# Side-chain choices in a minibinder against a CheY-like protein

The target is a CheY-like chemotaxis protein from Xanthobacter, possibly a single domain of it. Its site spans helices and neighboring loops, mixing acidic side chains with hydrophobic ones.

Target sequence: MNHVLIVDDEPEYLDELVEALAFRGLSTRSVGRGADALDVLAHDPDIRVVLTDMRMPDMDGVALVETVLGRFPTRDLRFLMMTGHAAEADMARAREVGVLRCFPKPLAFDALCDALVELGGVADAST

The binder has 92 residues and faces the site with two helices.

Starting design: SAEAERQLVKVLARYYKRRQKLKDAEDDKEENGVTPDAKKRAKKYRHVLALYMALQDYLETKKGLDLPGLAKRYREENGVEEPPPVDRNAGQ

In silico complex, binder last:
């Protein structure tokens, strides 16, 4: 089972992303809001990877990463980001707070799946 | 398998619903002029449809499934016209 939390405030996009990942054998947890992501992390210690959208109302992706790091400072969490706007300054800010990779939308889906397998520790039977 | 095909029919139903929503958003822009909301809706559905196209490519190339044939049967059974291609890179 994949230990990935996905955060994106667009429910139709989130549904399609979860479905596409499931067809690739990647089972994920997902929420629509940053506050809900914090609740999931507090109650699920097995989550290792957070994939968040960069622009969300209330709590954007950078703010979410900073909040998670402050709330769970001893946890070994890895952060990936998605963005509909691929400005270099936004990607630089994400890297500064510890995001390992930013994926512009439309997603390079194979690259995202490879990153999730590598970071989430899911065994890939197709090696 | 029949279960895999049933799941794919559900994926197709969502795909065509979202193609219709993209068309509605684009028609709205044409009739009412480009607004921030109309641009946002069209961009959203283009991003959603790009995920479907990546899934389609994976299923056809790595799993050998005939998704185009299943999609054609779905369209015929449900009275759905084949939509125009989606430009995954356009911000339209």
């Amino acid at each position: 089972m994949n230990h990935v939390l996905i955060v994106d405030d667009e429910p139709e996009y989130l549904d399609e992303l979860v479905e596409a990942l499931a067809f690739r054998g990647l089972s994920t947890r997902s929420v629509g809001r940053g506050a809900d992501a914090l609740d999931v992390l507090a109650h699920d210690p097995d989550i290792r990877v957070v994939l968040t959208d960069m622009r969300m109302p209330d709590m954007d992706g950078v703010a979410l990463v900073e909040t998670v790091l402050g709330r769970f400072p001893t946890r070994d969490l890895r952060f990936l980001m998605m963005t509909g706007h691929a400005a270099e300054a936004d990607m630089a800010r994400a890297r500064e707070v510890g995001v390992l990779r930013c994926f512009p939308k439309p997603l390079a889906f194979d690259a995202l799946c490879d990153a999730l397998v590598e970071l989430g520790g899911v065994a890939d039977a197709s090696t | 398998s029949a279960e895999a095909e049933r799941q794919l029919v559900k994926v197709l139903a969502r795909y065509y619903k979202r193609r219709q929503k993209l068309k509605d958003a684009e028609d709205d822009k044409e009739e009412n002029g480009v607004t921030p909301d109309a641009k946002k809706r069209a961009k959203k559905y283009r991003h959603v449809l790009a995920l479907y196209m990546a899934l389609q490519d994976y299923l056809e190339t790595k799993k050998g499934l005939d998704l185009p044939g299943l999609a054609k049967r779905y369209r015929e059974e449900n009275g759905v016209e084949e939509p125009p291609p989606v430009d995954r890179n356009a911000g339209q």

All structures here are predicted, and every effect comes from a computed assessment of the interface, with nothing measured. Each candidate is built on the best design so far, called the reference, and compared with it. Edits always refer to the binder.

## 1. L59Y

L59, on binder helix 2, only grazes target F23. The candidate is predicted to outperform the reference by a wide margin, so L59Y carries forward.

Y59 hydrogen-bonds to the backbone of F23, which a leucine side chain cannot do. Binder K10 also takes over from L8 against F23, and binder L51 picks up target A20. The tyrosine probably helps seat this end of the interface.

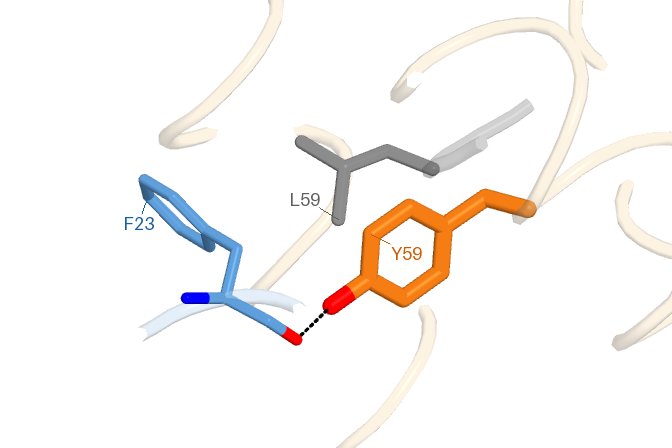
L59Y beside target F23, with the old side chain gray, the new one orange and target residues blue. The close-ups each come from a single predicted structure, whose polar contacts are dashed; the text goes by what most predictions agree on, which may be fewer bonds.

## 2. K44T/Y45A/Y58W

On helix 2, K44 forms salt bridges with target E10 and E12, Y45 hydrogen-bonds to E12, and Y58 rests against target R24. This variant is modelled to engage about as strongly as the reference, which stays.

T44 only skims the target, A45 has no stable contact, and W58 still meets R24. Binder Y59 loses its hydrogen bond too, so that bond alone may not explain the tyrosine's value.

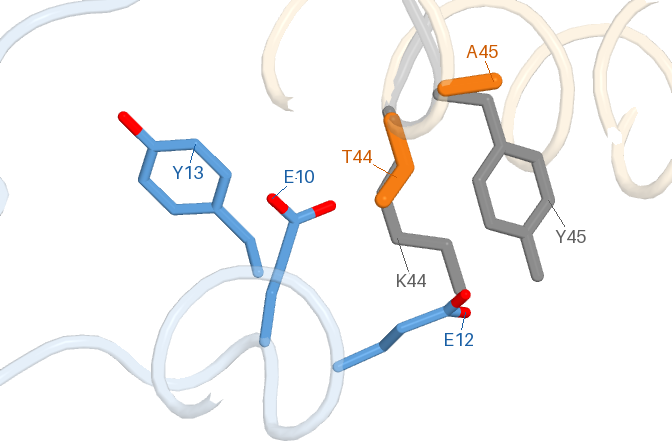
K44T/Y45A near target E10, E12 and Y13.

## 3. Y59A

This edit trims the helix 2 tyrosine that bonds to the backbone of target F23. Predicted binding falls sharply, and Y59 stays.

Alanine makes no lasting contact, and binder K10 and L51 lose their packing on target F23 and A20, respectively. With leucine also much poorer, the position seems to need tyrosine's reach or bulk.

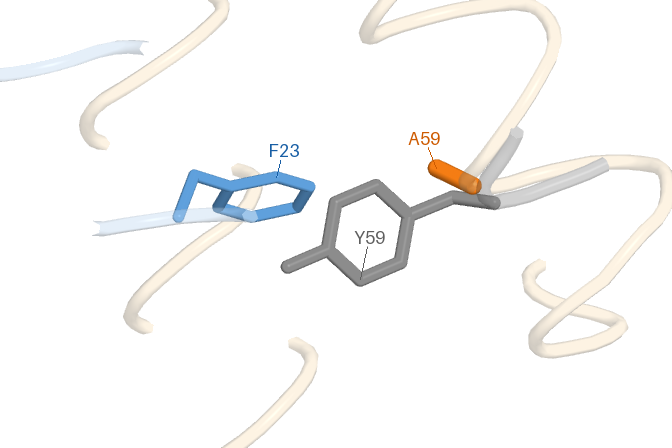
Y59A beside target F23.

## 4. R14P

R14, on helix 1, forms salt bridges with target E16 and E19 and lies against E19 and F23. The candidate is predicted to fall far short of the reference and is dropped.

The variant cannot be placed reliably on the target, so its contacts are unknown. Proline removes the positive charge and tends to break helices, and either could be responsible.

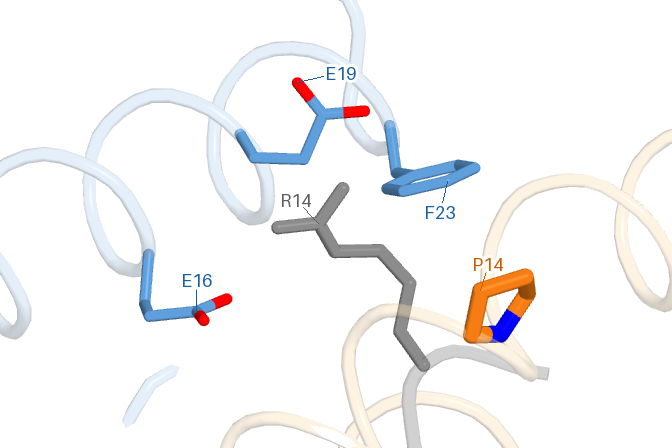
R14P laid onto the earlier design's pose, with target E16, E19 and F23.

## 5. Y52F

Y52, on helix 2, presses against target E16 and hydrogen-bonds to it. The variant is expected to engage much less strongly than the reference, so Y52 stays.

Again, no trustworthy pose emerges. Phenylalanine lacks only the hydroxyl, which suggests that the bond to E16 matters, at least in this version of the binder.

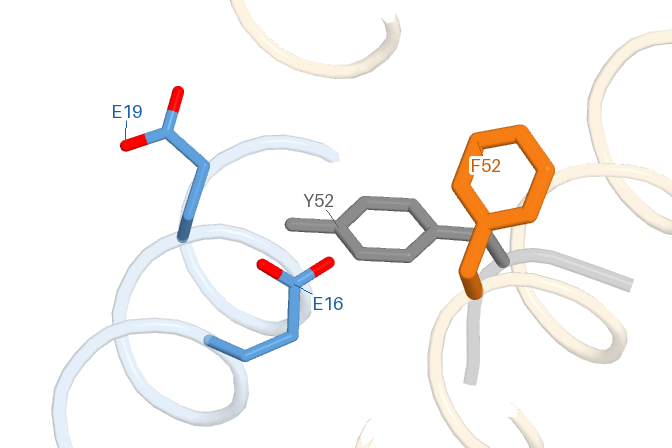
Y52F near target E16 and E19.

## 6. R18W

R18, on helix 1, makes a salt bridge with target E16. Predicted binding increases, and the candidate becomes the reference.

W18 lies against target E12 and E16 and hydrogen-bonds to E16, while binder R14 loses its bridge to target E19. Glutamate has a nonpolar stretch beneath its charged tip, and covering that with a ring may be worth more here than the ion pair.

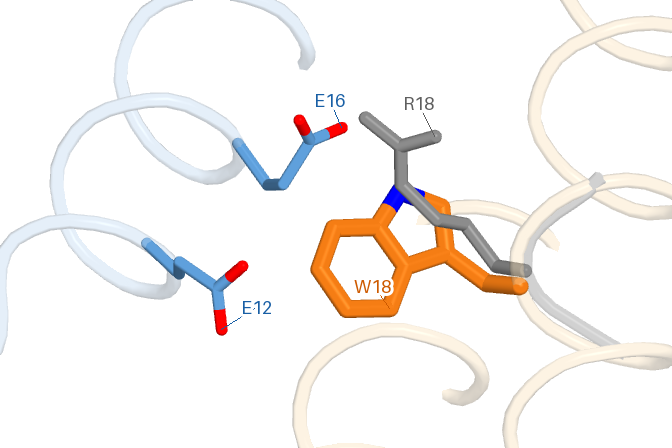
R18W beside target E12 and E16.

## 7. W18Y

Tyrosine replaces the tryptophan covering target E12 and E16. The candidate is predicted to perform like the reference, so W18 stays.

Y18 contacts and hydrogen-bonds to both glutamates, and binder K21 gains a salt bridge to E12. The added polar contacts bring no clear benefit, pointing to ring packing as the useful feature.

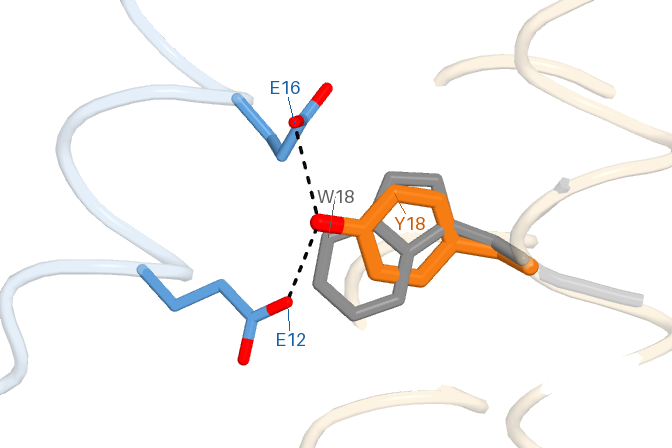
W18Y beside target E12 and E16.

## 8. Y58H

Y58, on helix 2, leans on target R24 and S126. The variant is modelled to engage about as strongly as the reference and is not kept.

H58 holds on to R24 but loses S126, so the serine contact appears dispensable.

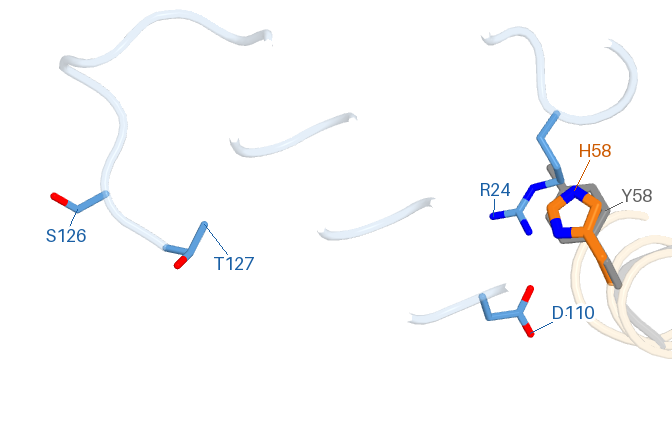
Y58H with target R24, D110, S126 and T127.

## 9. H47N/Y52H/Y58W

Along helix 2, H47 sits against target Y13, K105 and P106, Y52 bonds to target E16, and Y58 meets target R24 and S126. Predicted binding is essentially unchanged, and the reference stands.

N47 gives up P106, W58 retains R24, and H52 still hydrogen-bonds to E16. Histidine may be standing in for the tyrosine hydroxyl, although combined edits can mask one another.

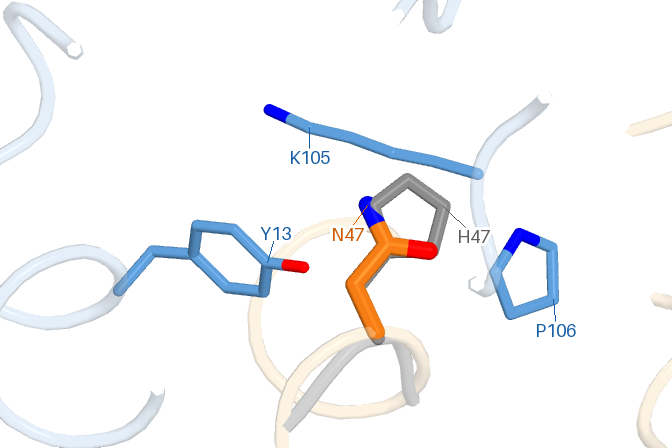
H47N with target Y13, K105 and P106.

## 10. K43R/K63H/P83D

On helix 2, K43 hydrogen-bonds to target H85 and K63 brushes target A125 and S126. Binder loop residue P83 has no regular partner. The candidate is predicted to match the reference, which stays.

None of the new residues holds a target contact, suggesting that the bond to H85 contributes little.

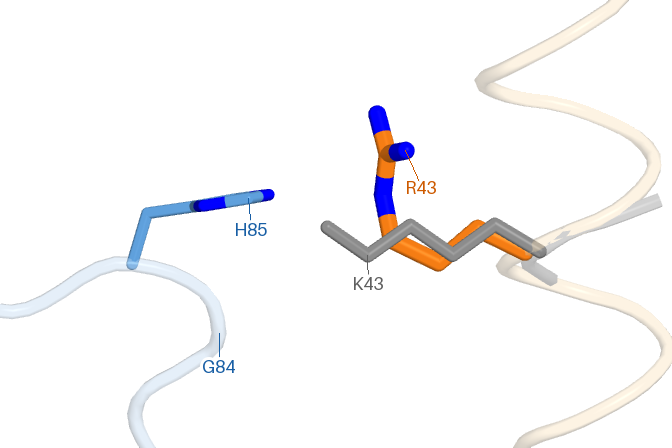
K43R near target G84 and H85.

## 11. Y45Q/H47N/Y58F

These helix 2 edits replace Y45, now just grazing target E12, H47, against target Y13, K105 and P106, and Y58, against target R24 and S126. The variant is expected to engage much as the reference does and is set aside.

Q45 loses touch with the target, N47 keeps Y13 and K105, and F58 keeps R24. Position 58 seems indifferent to which ring it carries.

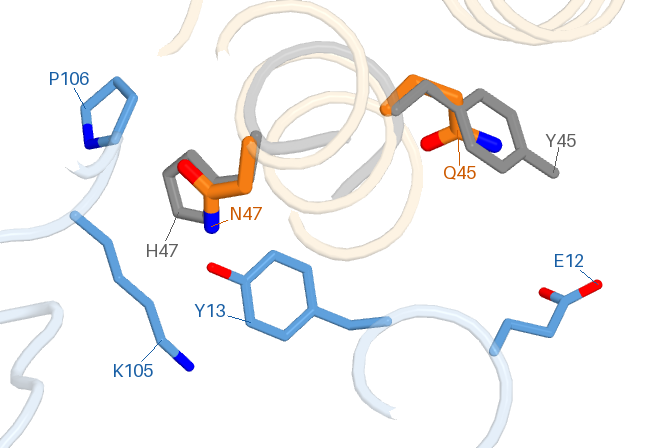
Y45Q/H47N with target E12, Y13, K105 and P106.

## 12. K44V/L51F/Y52F

On helix 2, K44 pairs with target E10 and E12, L51 nestles among target E16, L17, A20 and F109, and Y52 bonds to E16. Computed binding shows no real change, so the reference remains.

V44 touches E10 without the salt bridges, F51 additionally reaches target Y13 and L107, and F52 meets E16 and A20 with no hydrogen bond. Y52F alone is very costly in candidate 5, so the need for the hydroxyl evidently depends on context. The larger F51, V44 or the W18 now present might compensate, but nothing separates these possibilities.

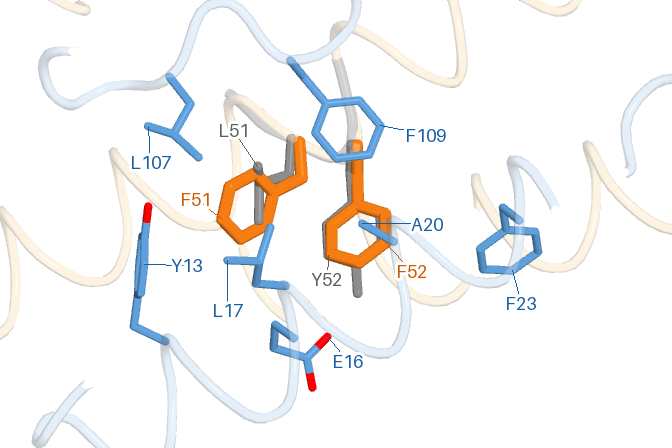
L51F/Y52F among target Y13, E16, L17, A20, F23, L107 and F109.

## 13. W18F

W18, on helix 1, covers target E12 and E16 and donates a hydrogen bond to E16. The candidate is predicted to perform on a par with the reference, and W18 stays.

F18 preserves the packing without that bond, and binder K21 gains a bridge to E12. Tryptophan, tyrosine and phenylalanine all fare alike, so aromatic surface is the likely advantage over arginine.

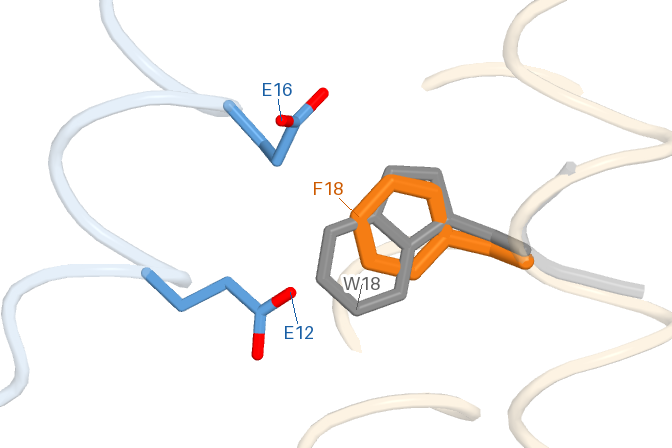
W18F beside target E12 and E16.

## 14. K21N

K21, on helix 1, makes only glancing contact with target E12 in the reference. The variant is modelled to engage about equally strongly and is not carried forward.

N21 has no persistent contact, and there is probably little to lose here.

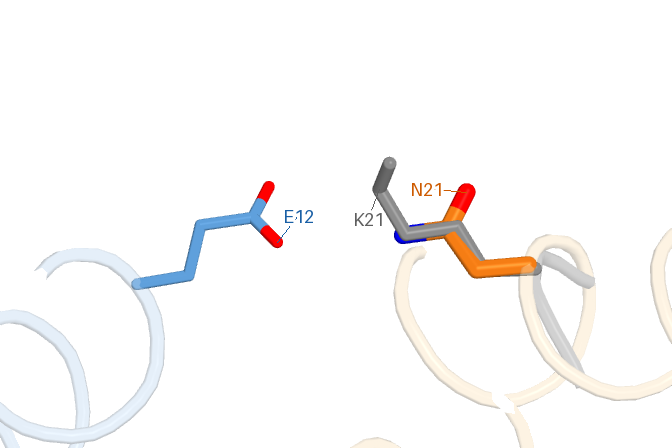
K21N near target E12.

## 15. H47Y

H47, on helix 2, rests on target Y13, K105 and P106. Predicted binding stays level, and the reference keeps its histidine.

Y47 meets the same residues, so the larger ring apparently finds nothing extra to use.

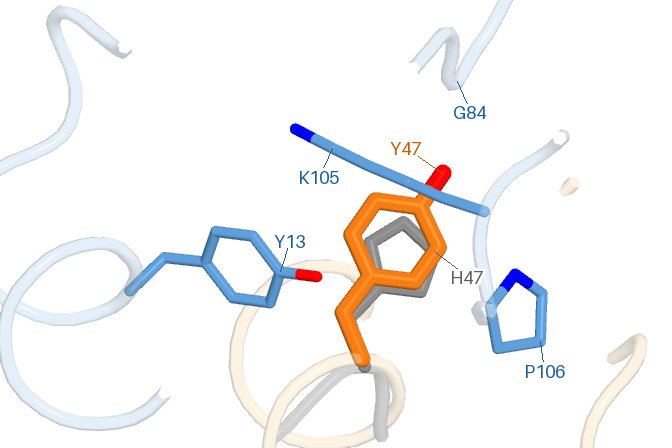
H47Y with target Y13, G84, K105 and P106.

## 16. K44V/Y45A/R88L

On helix 2, K44 bridges to target E10 and E12 while Y45 skims E12. R88, in a binder loop, has no stable target contact. The candidate is predicted to outperform the reference and replaces it.

V44 sits against E10, A45 holds no contact, and L88 lightly brushes target P106. Binder K40 and K21 form salt bridges with E10 and E12, respectively, perhaps making up for K44. K44V and Y45A each also appear in a neutral combination and R88L is never tested alone, so no single edit earns the credit. The contacts do not fully explain the gain.

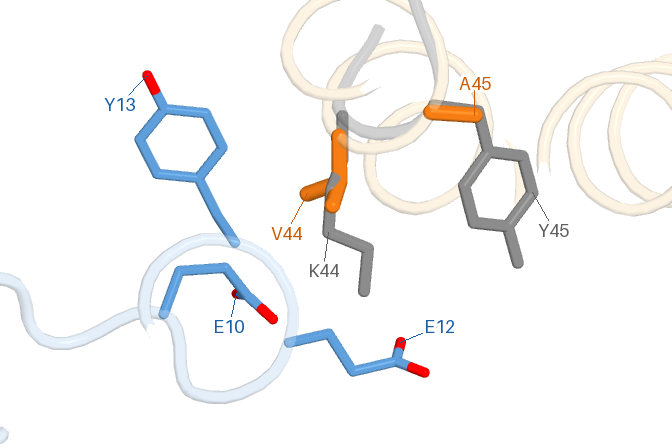
K44V/Y45A near target E10, E12 and Y13.

## What this target wants

Candidate 16 is the best design overall. It carries R18W/K44V/Y45A/L59Y/R88L and is predicted to bind far better than the start.

Final design: SAEAERQLVKVLARYYKWRQKLKDAEDDKEENGVTPDAKKRAKVARHVLALYMALQDYYETKKGLDLPGLAKRYREENGVEEPPPVDLNAGQ

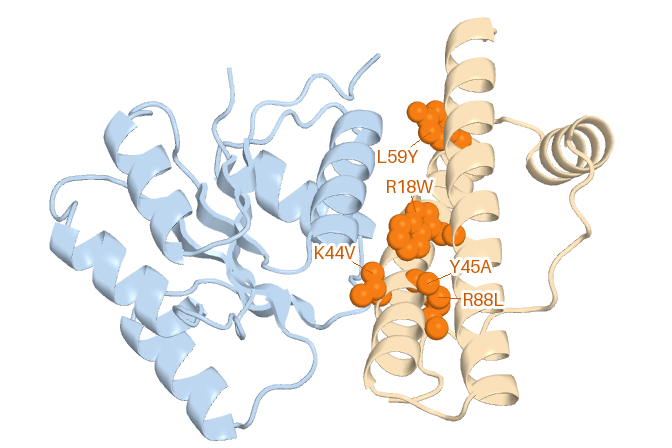
The final complex, with the target pale blue, the binder pale orange and side chains that differ from the start as orange spheres.

The predictions most clearly favor tyrosine at binder position 59, near target F23, although its hydrogen bond is not among the final contacts. They also favor an aromatic ring at 18, across target E12 and E16. Binder R14 pairs with E16, and a hydrogen-bond donor at 52 is the safer choice beside that same glutamate.

In the modelled interface, hydrophobic binder residues V11, V48, L51, A54 and L55 cover target Y13, L17, A20, F23 and F109, though none is edited in isolation. Lysines at 21 and 40 complement the target's acidic edge, so position 44 need not be charged. Position 47 accepts histidine, asparagine or tyrosine, and 58 accepts every ring tried.

The predictions argue against proline at 14, alanine or leucine at 59, and removing the hydroxyl at 52 without support from other changes.